# Mutating a minibinder against ComGG

The target is competence protein ComGG from Bacillus subtilis.

Target sequence: QYISRCMFEKETKELYIGENLLQNGVLLSIRHVLEERKGQEGTQQFLYGRVSYYIHDTSIKEQKEINLRVSTDSGTERTAQIVFDQKQKKLLRWTE

Starting binder sequence: MKKYKFKSDEEVVKAIEEAVEKFMNGEIDLEEFSEIMQDIKLSWLPSSPEPIMKATKKAYLEVANEIAKTALEVLKNEQ

Computed backbone of the complex, before any changes:
Amino acid sequence: QYISRCMFEKETKELYIGENLLQNGVLLSIRHVLEERKGQEGTQQFLYGRVSYYIHDTSIKEQKEINLRVSTDSGTERTAQIVFDQKQKKLLRWTE
Amino acid sequence: MKKYKFKSDEEVVKAIEEAVEKFMNGEIDLEEFSEIMQDIKLSWLPSSPEPIMKATKKAYLEVANEIAKTALEVLKNEQ
């Protein structure tokens, strides 16, 4: 039971770290678009890992597709994609 | 890393909501909000992570919408 609890705690913390990094990436990428920063990508190191994002134009002028990649310090990699509408100032889609 | 002493999932959700309010009120910036959210999540080990993950995703959606909503005023003041 101790071993099972230790594995649950480790897995839960890793899940939280990955989710937090992805969520931070969503916020950073939206800020990048709204502040009209130069470039179509960015990266940021956080306490337990790093997030990178890549911004692409879509066929709809006001909509940006942003791909996020997360790497935790423990080696877990995750990805997500969002679609952000600059005119409506609204997050239209978030898929993992 | 700030340490929280939670007794229930309900206390964790309340702390998440307080962090959102501080961001909305301008008391903390985006980087500090992200750090607080991570500290809250890592301070609580529930029997199931799903309720906390749901509350966290809701909080991040609210913050994202606020950033988008206030972008014109923020950009104007920073120029």

All structures and binding outcomes described here are computed by a model, and none has been measured.

## Mutant 1

Three binder mutations, Gln38 to Leu, Leu42 to Phe and Val63 to Ile, give a mutant that scores far above the starting design. In the binder's second helix, Leu38 keeps the glutamine's contact with target Tyr48 and adds target Tyr16 and Asn20. Phe42 also reaches target Tyr16 while retaining target Lys13, Ile17 and Tyr48. In the third helix, Ile63 meets target Leu27, as valine did.

Fuller hydrophobic packing around the two tyrosines is a plausible cause, although no mutation can be credited separately. This mutant becomes the current lead.

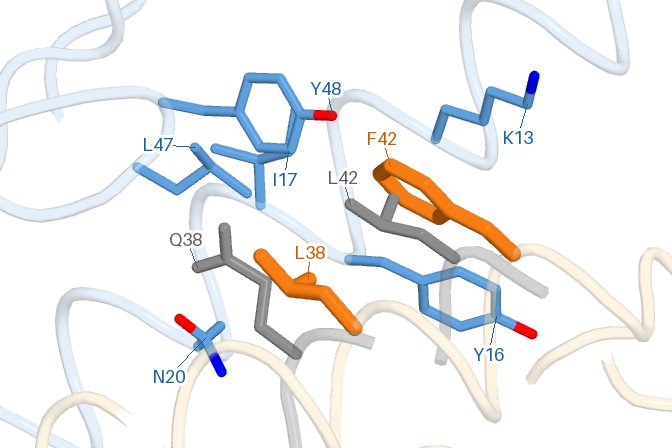
Leu42 to Phe and Gln38 to Leu near target Tyr16, Ile17 and Tyr48, with old side chains gray, new ones orange and target residues blue. In every panel, a dashed line is a polar contact in that particular model; some don't hold up in repeat predictions, and the text doesn't count them.

## Mutant 2

With Leu38 to Tyr, Pro49 to Tyr and Glu78 to Tyr, the design is predicted to bind far worse than the current lead. The model cannot place it reliably, so its contacts are unknown. In the lead, binder Pro49 rests against target Thr12 and Tyr16, and binder Glu78 forms a salt bridge with target Arg31. Bulky rings at 38 and 49 may crowd target Tyr16.

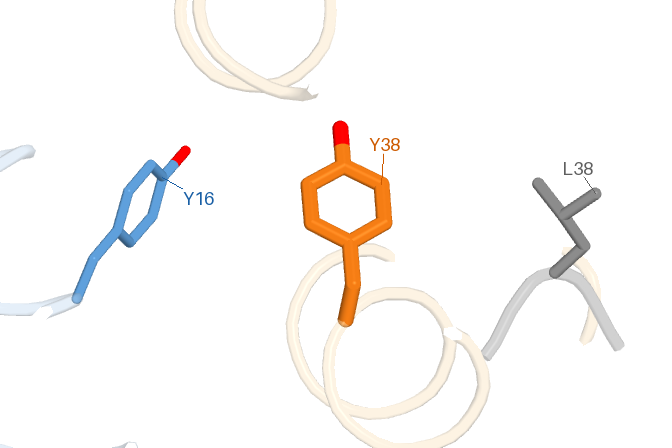
Leu38 to Tyr near target Tyr16, with the old binder overlaid on the new pose.

## Mutant 3

Together, Leu38 to Val, Glu78 to Asp and Gln79 to Asp are expected to reduce affinity. The shorter Val38 still touches target Asn20 and Tyr48 but loses target Tyr16. At the binder's tail, neither aspartate makes a lasting contact, and the salt bridge to target Arg31 disappears. These losses may outweigh the hydrogen bonds gained elsewhere.

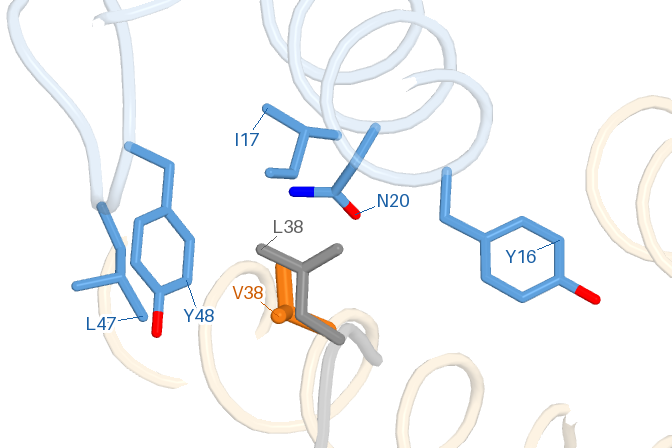
Leu38 to Val among target Tyr16, Asn20 and Tyr48.

## Mutant 4

The combination of Met37 to Tyr, Pro46 to Tyr and Ile52 to Met scores far below the current lead. The original residues only graze the target, near its Phe8, Tyr16 and Asn20, and the mutant has no dependable pose. Contacts therefore do not explain the result, though replacing a loop proline could alter the binder's shape.

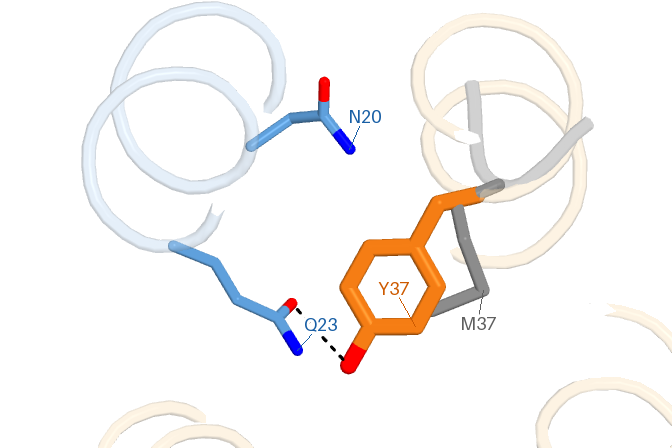
Met37 to Tyr beside target Asn20 and Gln23.

## Mutant 5

Lys41 to Met, Thr56 to Ser and Leu72 to Val make a design that is inferior by the score. Binder Met41 still lies against target Tyr16 but cannot form the lysine's salt bridge with target Glu19. Binder Ser56 trades packing against that glutamate for a hydrogen bond to target Gln23, and Val72 keeps the contact with target Leu34. The cost cannot be assigned to one mutation.

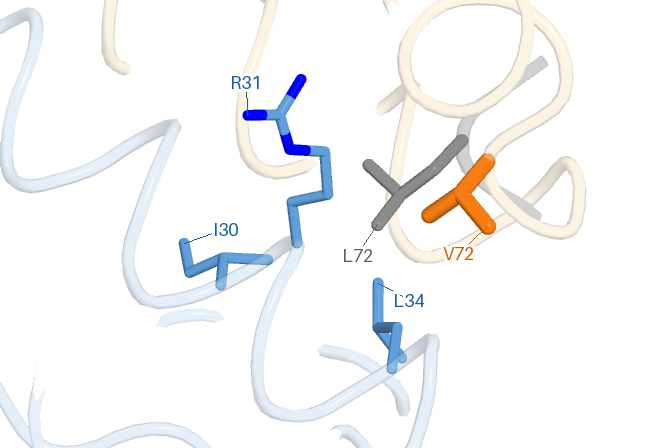
Leu72 to Val near target Ile30, Arg31 and Leu34.

## Mutant 6

Pro49 to Ala alone makes the design much less likely to bind, by the model. The proline sits at the start of the binder's third helix, against target Thr12 and Tyr16, and no reliable placement emerges without it. Its ring probably supplies both a packing surface and a backbone restraint that positions the preceding loop.

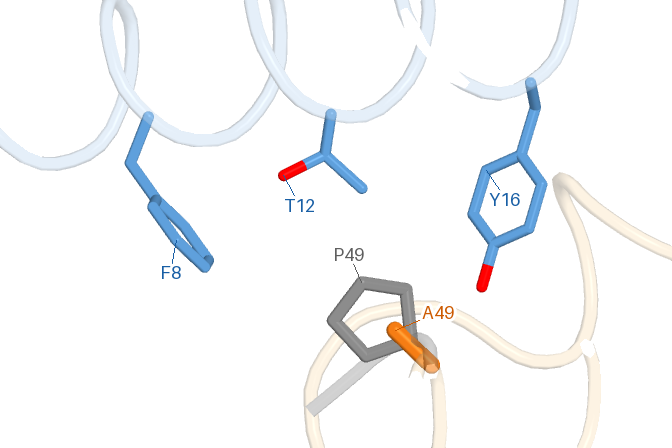
Pro49 to Ala beside target Phe8, Thr12 and Tyr16.

## Mutant 7

A mutant carrying Leu38 to Asn, Lys41 to Leu and Asn65 to Asp is predicted to bind far worse. Its pose is too uncertain to interpret. The mutations put a polar amide against the target's tyrosines, remove the charge that pairs with target Glu19, and alter a hydrogen-bond partner of the target backbone at Leu91. Any of these could contribute.

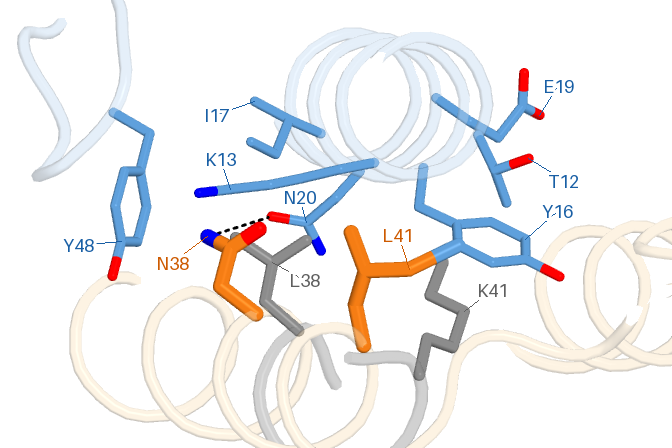
Leu38 to Asn and Lys41 to Leu near target Tyr16, Glu19 and Tyr48.

## Mutant 8

Combining Leu38 to Asn and Lys41 to Leu with Phe42 to Leu also scores far below the current lead, again without a trustworthy pose. Binder Asn65 is intact here, so changes in the second helix suffice for a large drop. Reduced hydrophobic coverage of target Tyr16 and Tyr48 may be part of the reason.

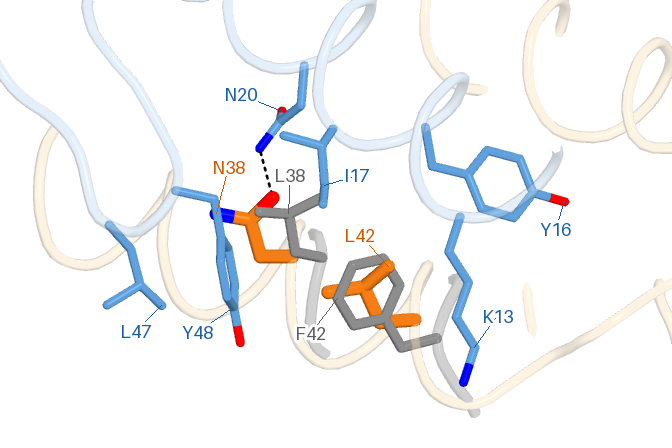
Phe42 to Leu and Leu38 to Asn near target Tyr16, Ile17 and Tyr48.

## Mutant 9

On its own, Lys41 to Ile is expected to reduce affinity sharply. Isoleucine keeps the contact with target Tyr16 but lacks the salt bridge to target Glu19. The binder also shifts, and its Ser34 loses packing against target Phe46 and a backbone hydrogen bond with target Asn20. A branched, wholly nonpolar side chain may fit this site poorly, so the result does not show that charge itself is required.

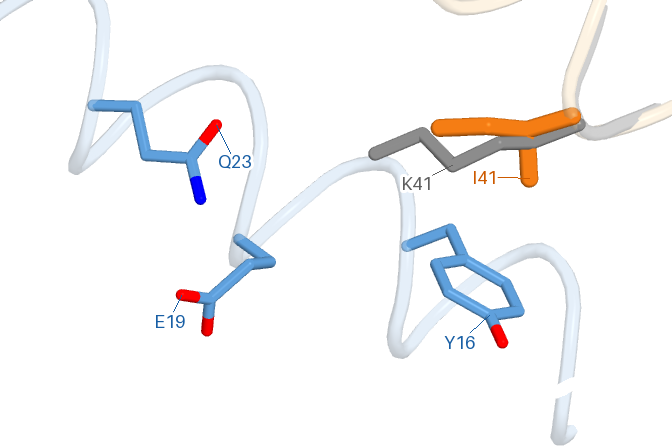
Lys41 to Ile beside target Tyr16, Glu19 and Gln23.

## Mutant 10

Ser34 to Asn scores about level with the current lead. From the binder's second helix, either residue hydrogen-bonds to target Asn20 and Asn24 and lies against target Phe46. Both small polar side chains appear able to do the same job, and the lead keeps serine.

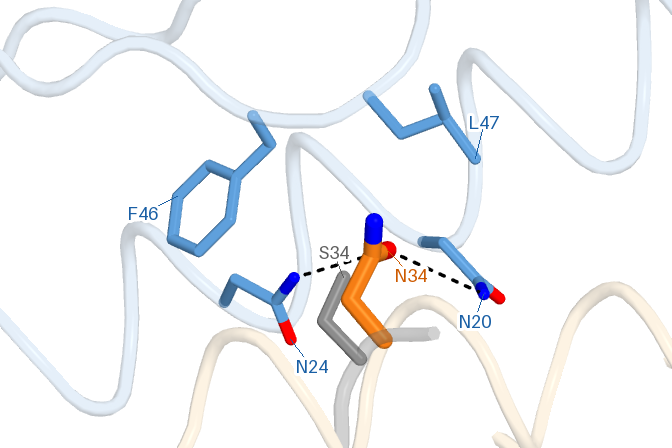
Ser34 to Asn among target Asn20, Asn24 and Phe46.

## Mutant 11

Phe42 to Tyr, Pro46 to Phe and Leu75 to Glu yield a mutant that is far inferior by the score. The model finds no convincing arrangement for the complex. Possible causes include an added hydroxyl near target Ile17 and Tyr48, a looser binder loop, and removal of the leucine that lay against target Arg31.

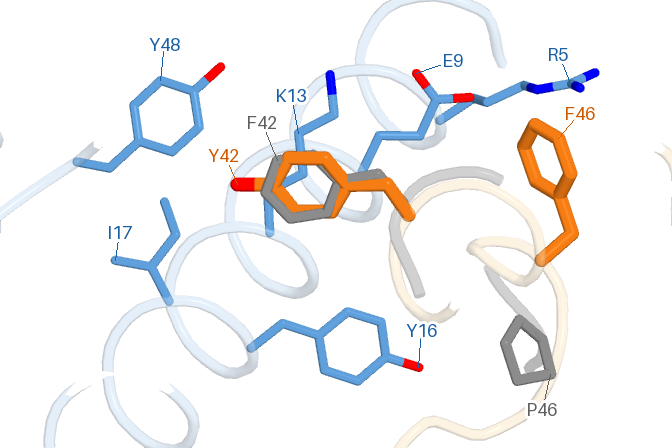
Phe42 to Tyr and Pro46 to Phe near target Glu9, Lys13, Tyr16 and Tyr48.

## Mutant 12

The design bearing Glu31 to Tyr, Leu45 to Thr and Ala68 to Ile is predicted to bind worse. Binder Tyr31 retains target Gln44 and Phe46 as partners. As the pose shifts, position 68 leaves target Phe84 and Lys89 for target Val26, Leu91 and Trp94. Thr45 loses the leucine's packing against target Glu9, Thr12 and Lys13, along with a backbone hydrogen bond to target Arg5. Release of this loop contact may contribute to the decline.

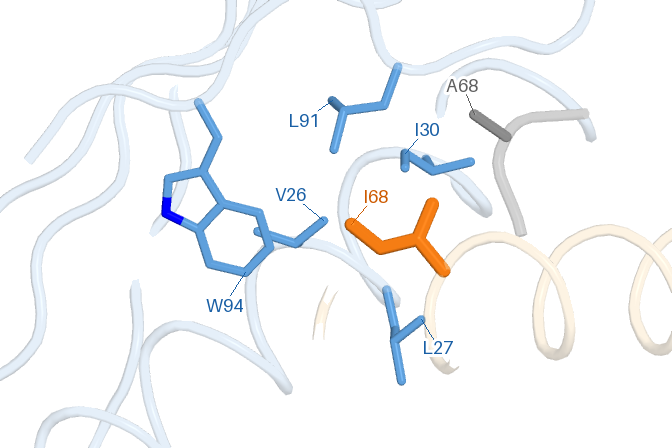
Ala68 to Ile near target Val26, Leu91 and Trp94, with the old binder overlaid on the new pose.

## Mutant 13

On its own, Lys41 to Gln is expected to enhance affinity. Glutamine stays against target Tyr16 without the salt bridge to target Glu19. Elsewhere, binder Leu38 gains target Ile17, while binder Phe23 loses target Leu27.

The salt bridge is thus dispensable in the model. Comparison with isoleucine suggests that the site suits a long, flexible side chain whose stem can lie on the ring while its polar tip remains solvated. This mutant becomes the current lead.

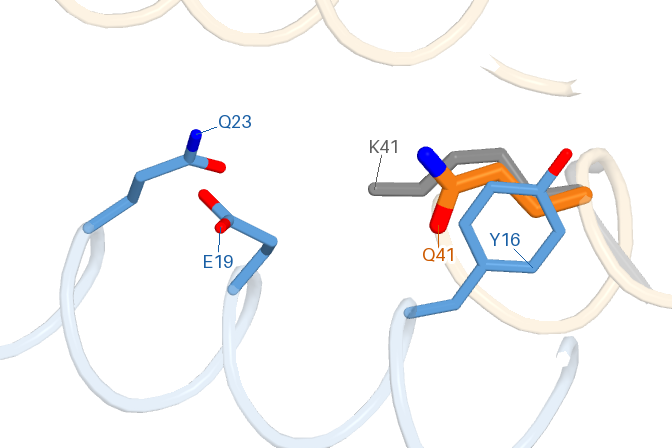
Lys41 to Gln beside target Tyr16, Glu19 and Gln23.

## Mutant 14

With Ser34 to Asn, Phe42 to Glu and Leu45 to Glu, binding is much less likely, by the model. No reliable pose is available. Asn34 was tolerated earlier, so suspicion falls on the glutamates, which replace hydrophobic packing with charge near target Ile17 and the like-charged target Glu9.

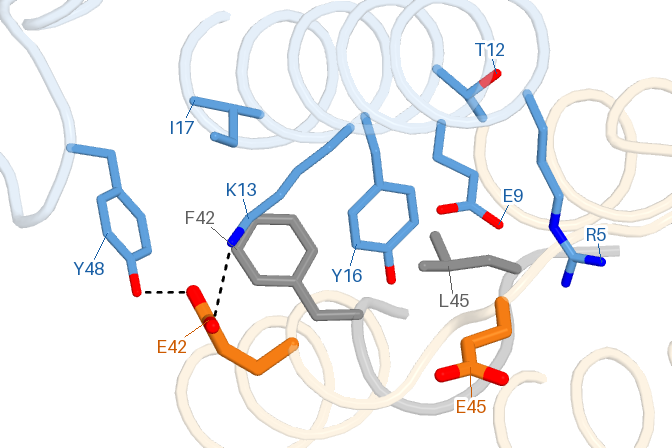
Phe42 to Glu and Leu45 to Glu near target Glu9, Lys13, Tyr16 and Ile17.

## Mutant 15

Ser34 to Tyr, Ile52 to Asp and Tyr60 to Pro together score far below the current lead, and the binder's placement is uncertain. In the lead, binder Tyr60 lies against target Gln23 and Leu27 and hydrogen-bonds to target Asn24. Proline removes that side chain and may kink the third helix, although added bulk at 34 or charge at 52 could also matter.

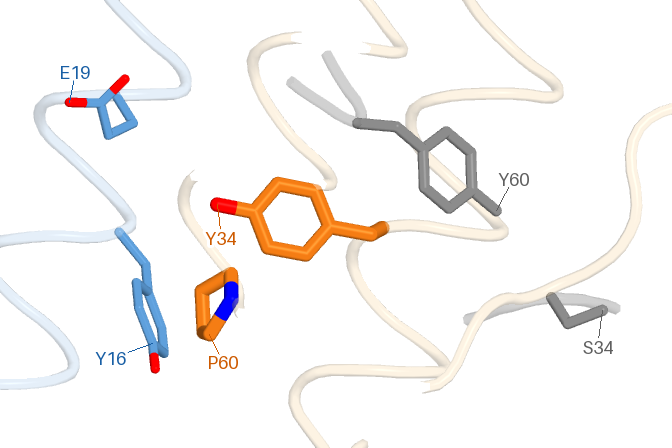
Tyr60 to Pro and Ser34 to Tyr with target Tyr16 and Glu19, the old binder overlaid on the new pose.

## Mutant 16

Introducing Ser47 to Gly, Met53 to Phe and Ile63 to Val gives a design predicted to bind far worse. Yet each position keeps its target partners: Phe8 lightly for 47, Leu15, Tyr16 and Glu19 for 53, and Leu27 for 63. Binder Ser34 loses its packing against target Phe46, but the contacts do not readily explain so large a drop.

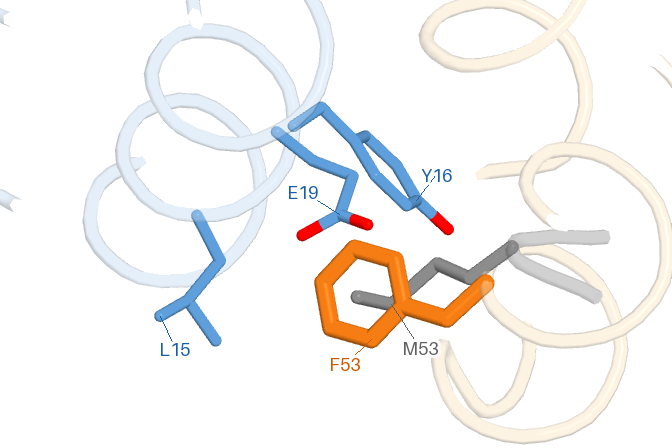
Met53 to Phe beside target Leu15, Tyr16 and Glu19.

## Mutant 17

The mutant with Leu38 to Asp, Gln41 to Asn and Phe42 to Leu is far inferior by the score. The model cannot settle on a pose. All three original residues touch target Tyr16, so the mutations probably thin the packing around it while placing a carboxylate where burial is costly.

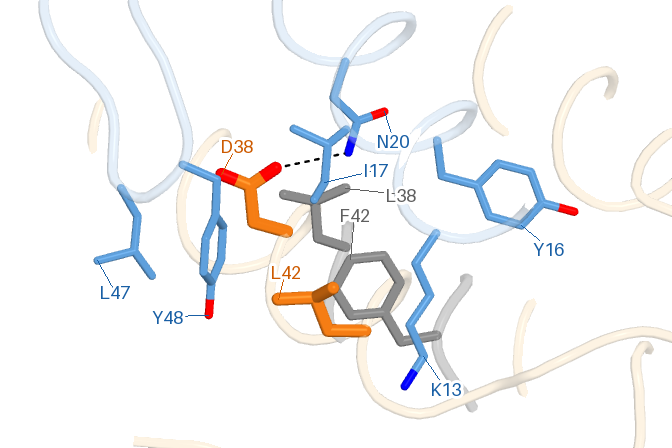
Phe42 to Leu and Leu38 to Asp near target Tyr16, Ile17 and Tyr48.

## Mutant 18

Ser47 to Glu, Thr56 to Ala and Leu72 to Thr together score above the current lead. Local changes are modest: binder Glu47 brushes target Arg5 as well as Phe8, Ala56 still grazes target Gln23, and Thr72 stays against target Lys89. Binder Tyr60 gains a hydrogen bond to target Asn20 and packing against target Asn24.

Attraction to the arginine, alanine's preference for helices or better seating of Tyr60 could each help, but their effects are not separated. All three mutations pass into the current lead.

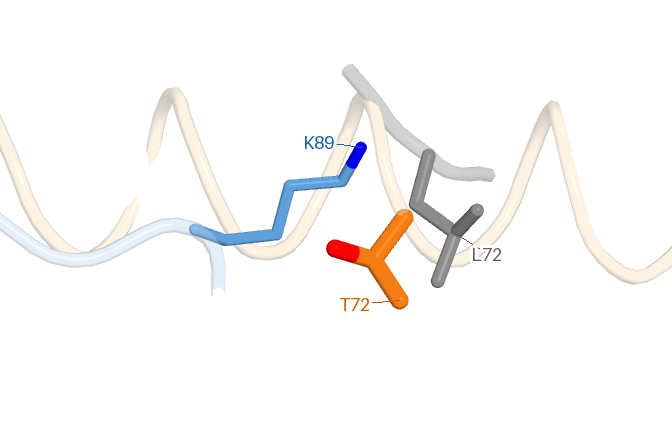
Leu72 to Thr beside target Lys89.

## Mutant 19

Asp29 to Thr, Glu35 to Lys and Ala59 to Leu make the design less likely to bind, by the model. Binder positions 29 and 59 have no persistent target contact before or after, and Lys35 only skims target Leu47, where glutamate packed. Binder Tyr60 loses its hydrogen bonds to target Asn20 and Asn24, which suggests an indirect effect. The mutations are not kept.

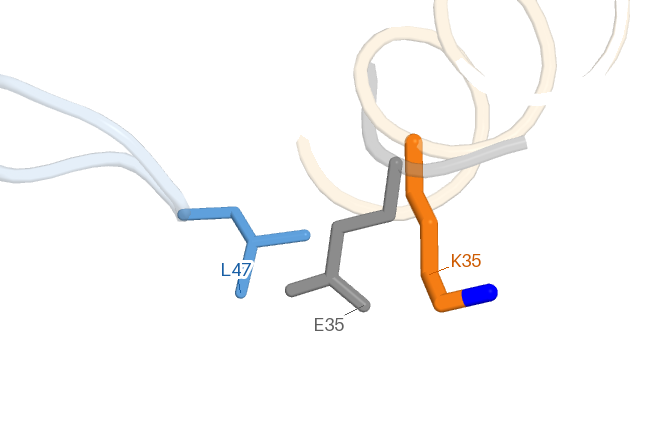
Glu35 to Lys beside target Leu47.

## The final design

Mutant 18 is the best overall and scores far above the start, with moderate confidence in its predicted interface. It carries Gln38 to Leu, Lys41 to Gln, Leu42 to Phe, Ser47 to Glu, Thr56 to Ala, Val63 to Ile and Leu72 to Thr.

Final binder sequence: MKKYKFKSDEEVVKAIEEAVEKFMNGEIDLEEFSEIMLDIQFSWLPESPEPIMKAAKKAYLEIANEIAKTATEVLKNEQ

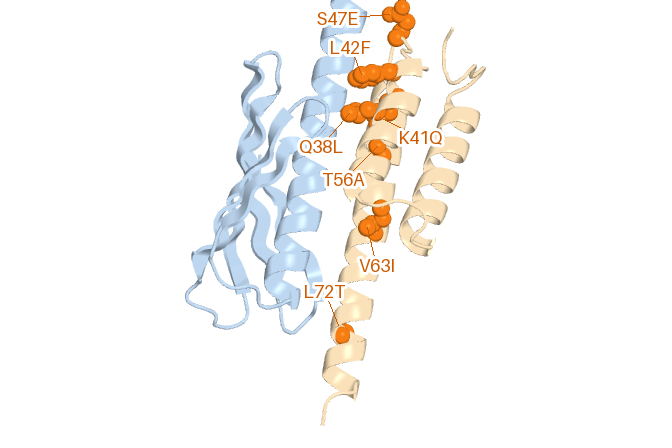
The whole final complex, with the target pale blue, the binder pale orange and side chains that differ from the start as orange spheres.

## What ComGG wants from a binder

The predictions favor hydrophobic packing around target Tyr16, Ile17 and Tyr48, supplied by binder Leu38 and Phe42. Beside them, position 41 does best with glutamine, which is flexible, polar and uncharged. Binder Leu45, Pro49 and Met53 extend the packing along the target helix, and a single mutation supports keeping the proline.

Target Asn20 and Asn24 are matched by hydrogen-bonding partners: serine or asparagine at binder position 34 and tyrosine at 60. The aliphatic binder Ile63 covers target Leu27.

The predictions most directly disfavor isoleucine at binder position 41 and alanine at 49. Combined mutants argue more tentatively against smaller, polar or bulkier replacements for Leu38, polar or charged residues at 42 and 45, aromatic replacements for Pro46, and proline at 60.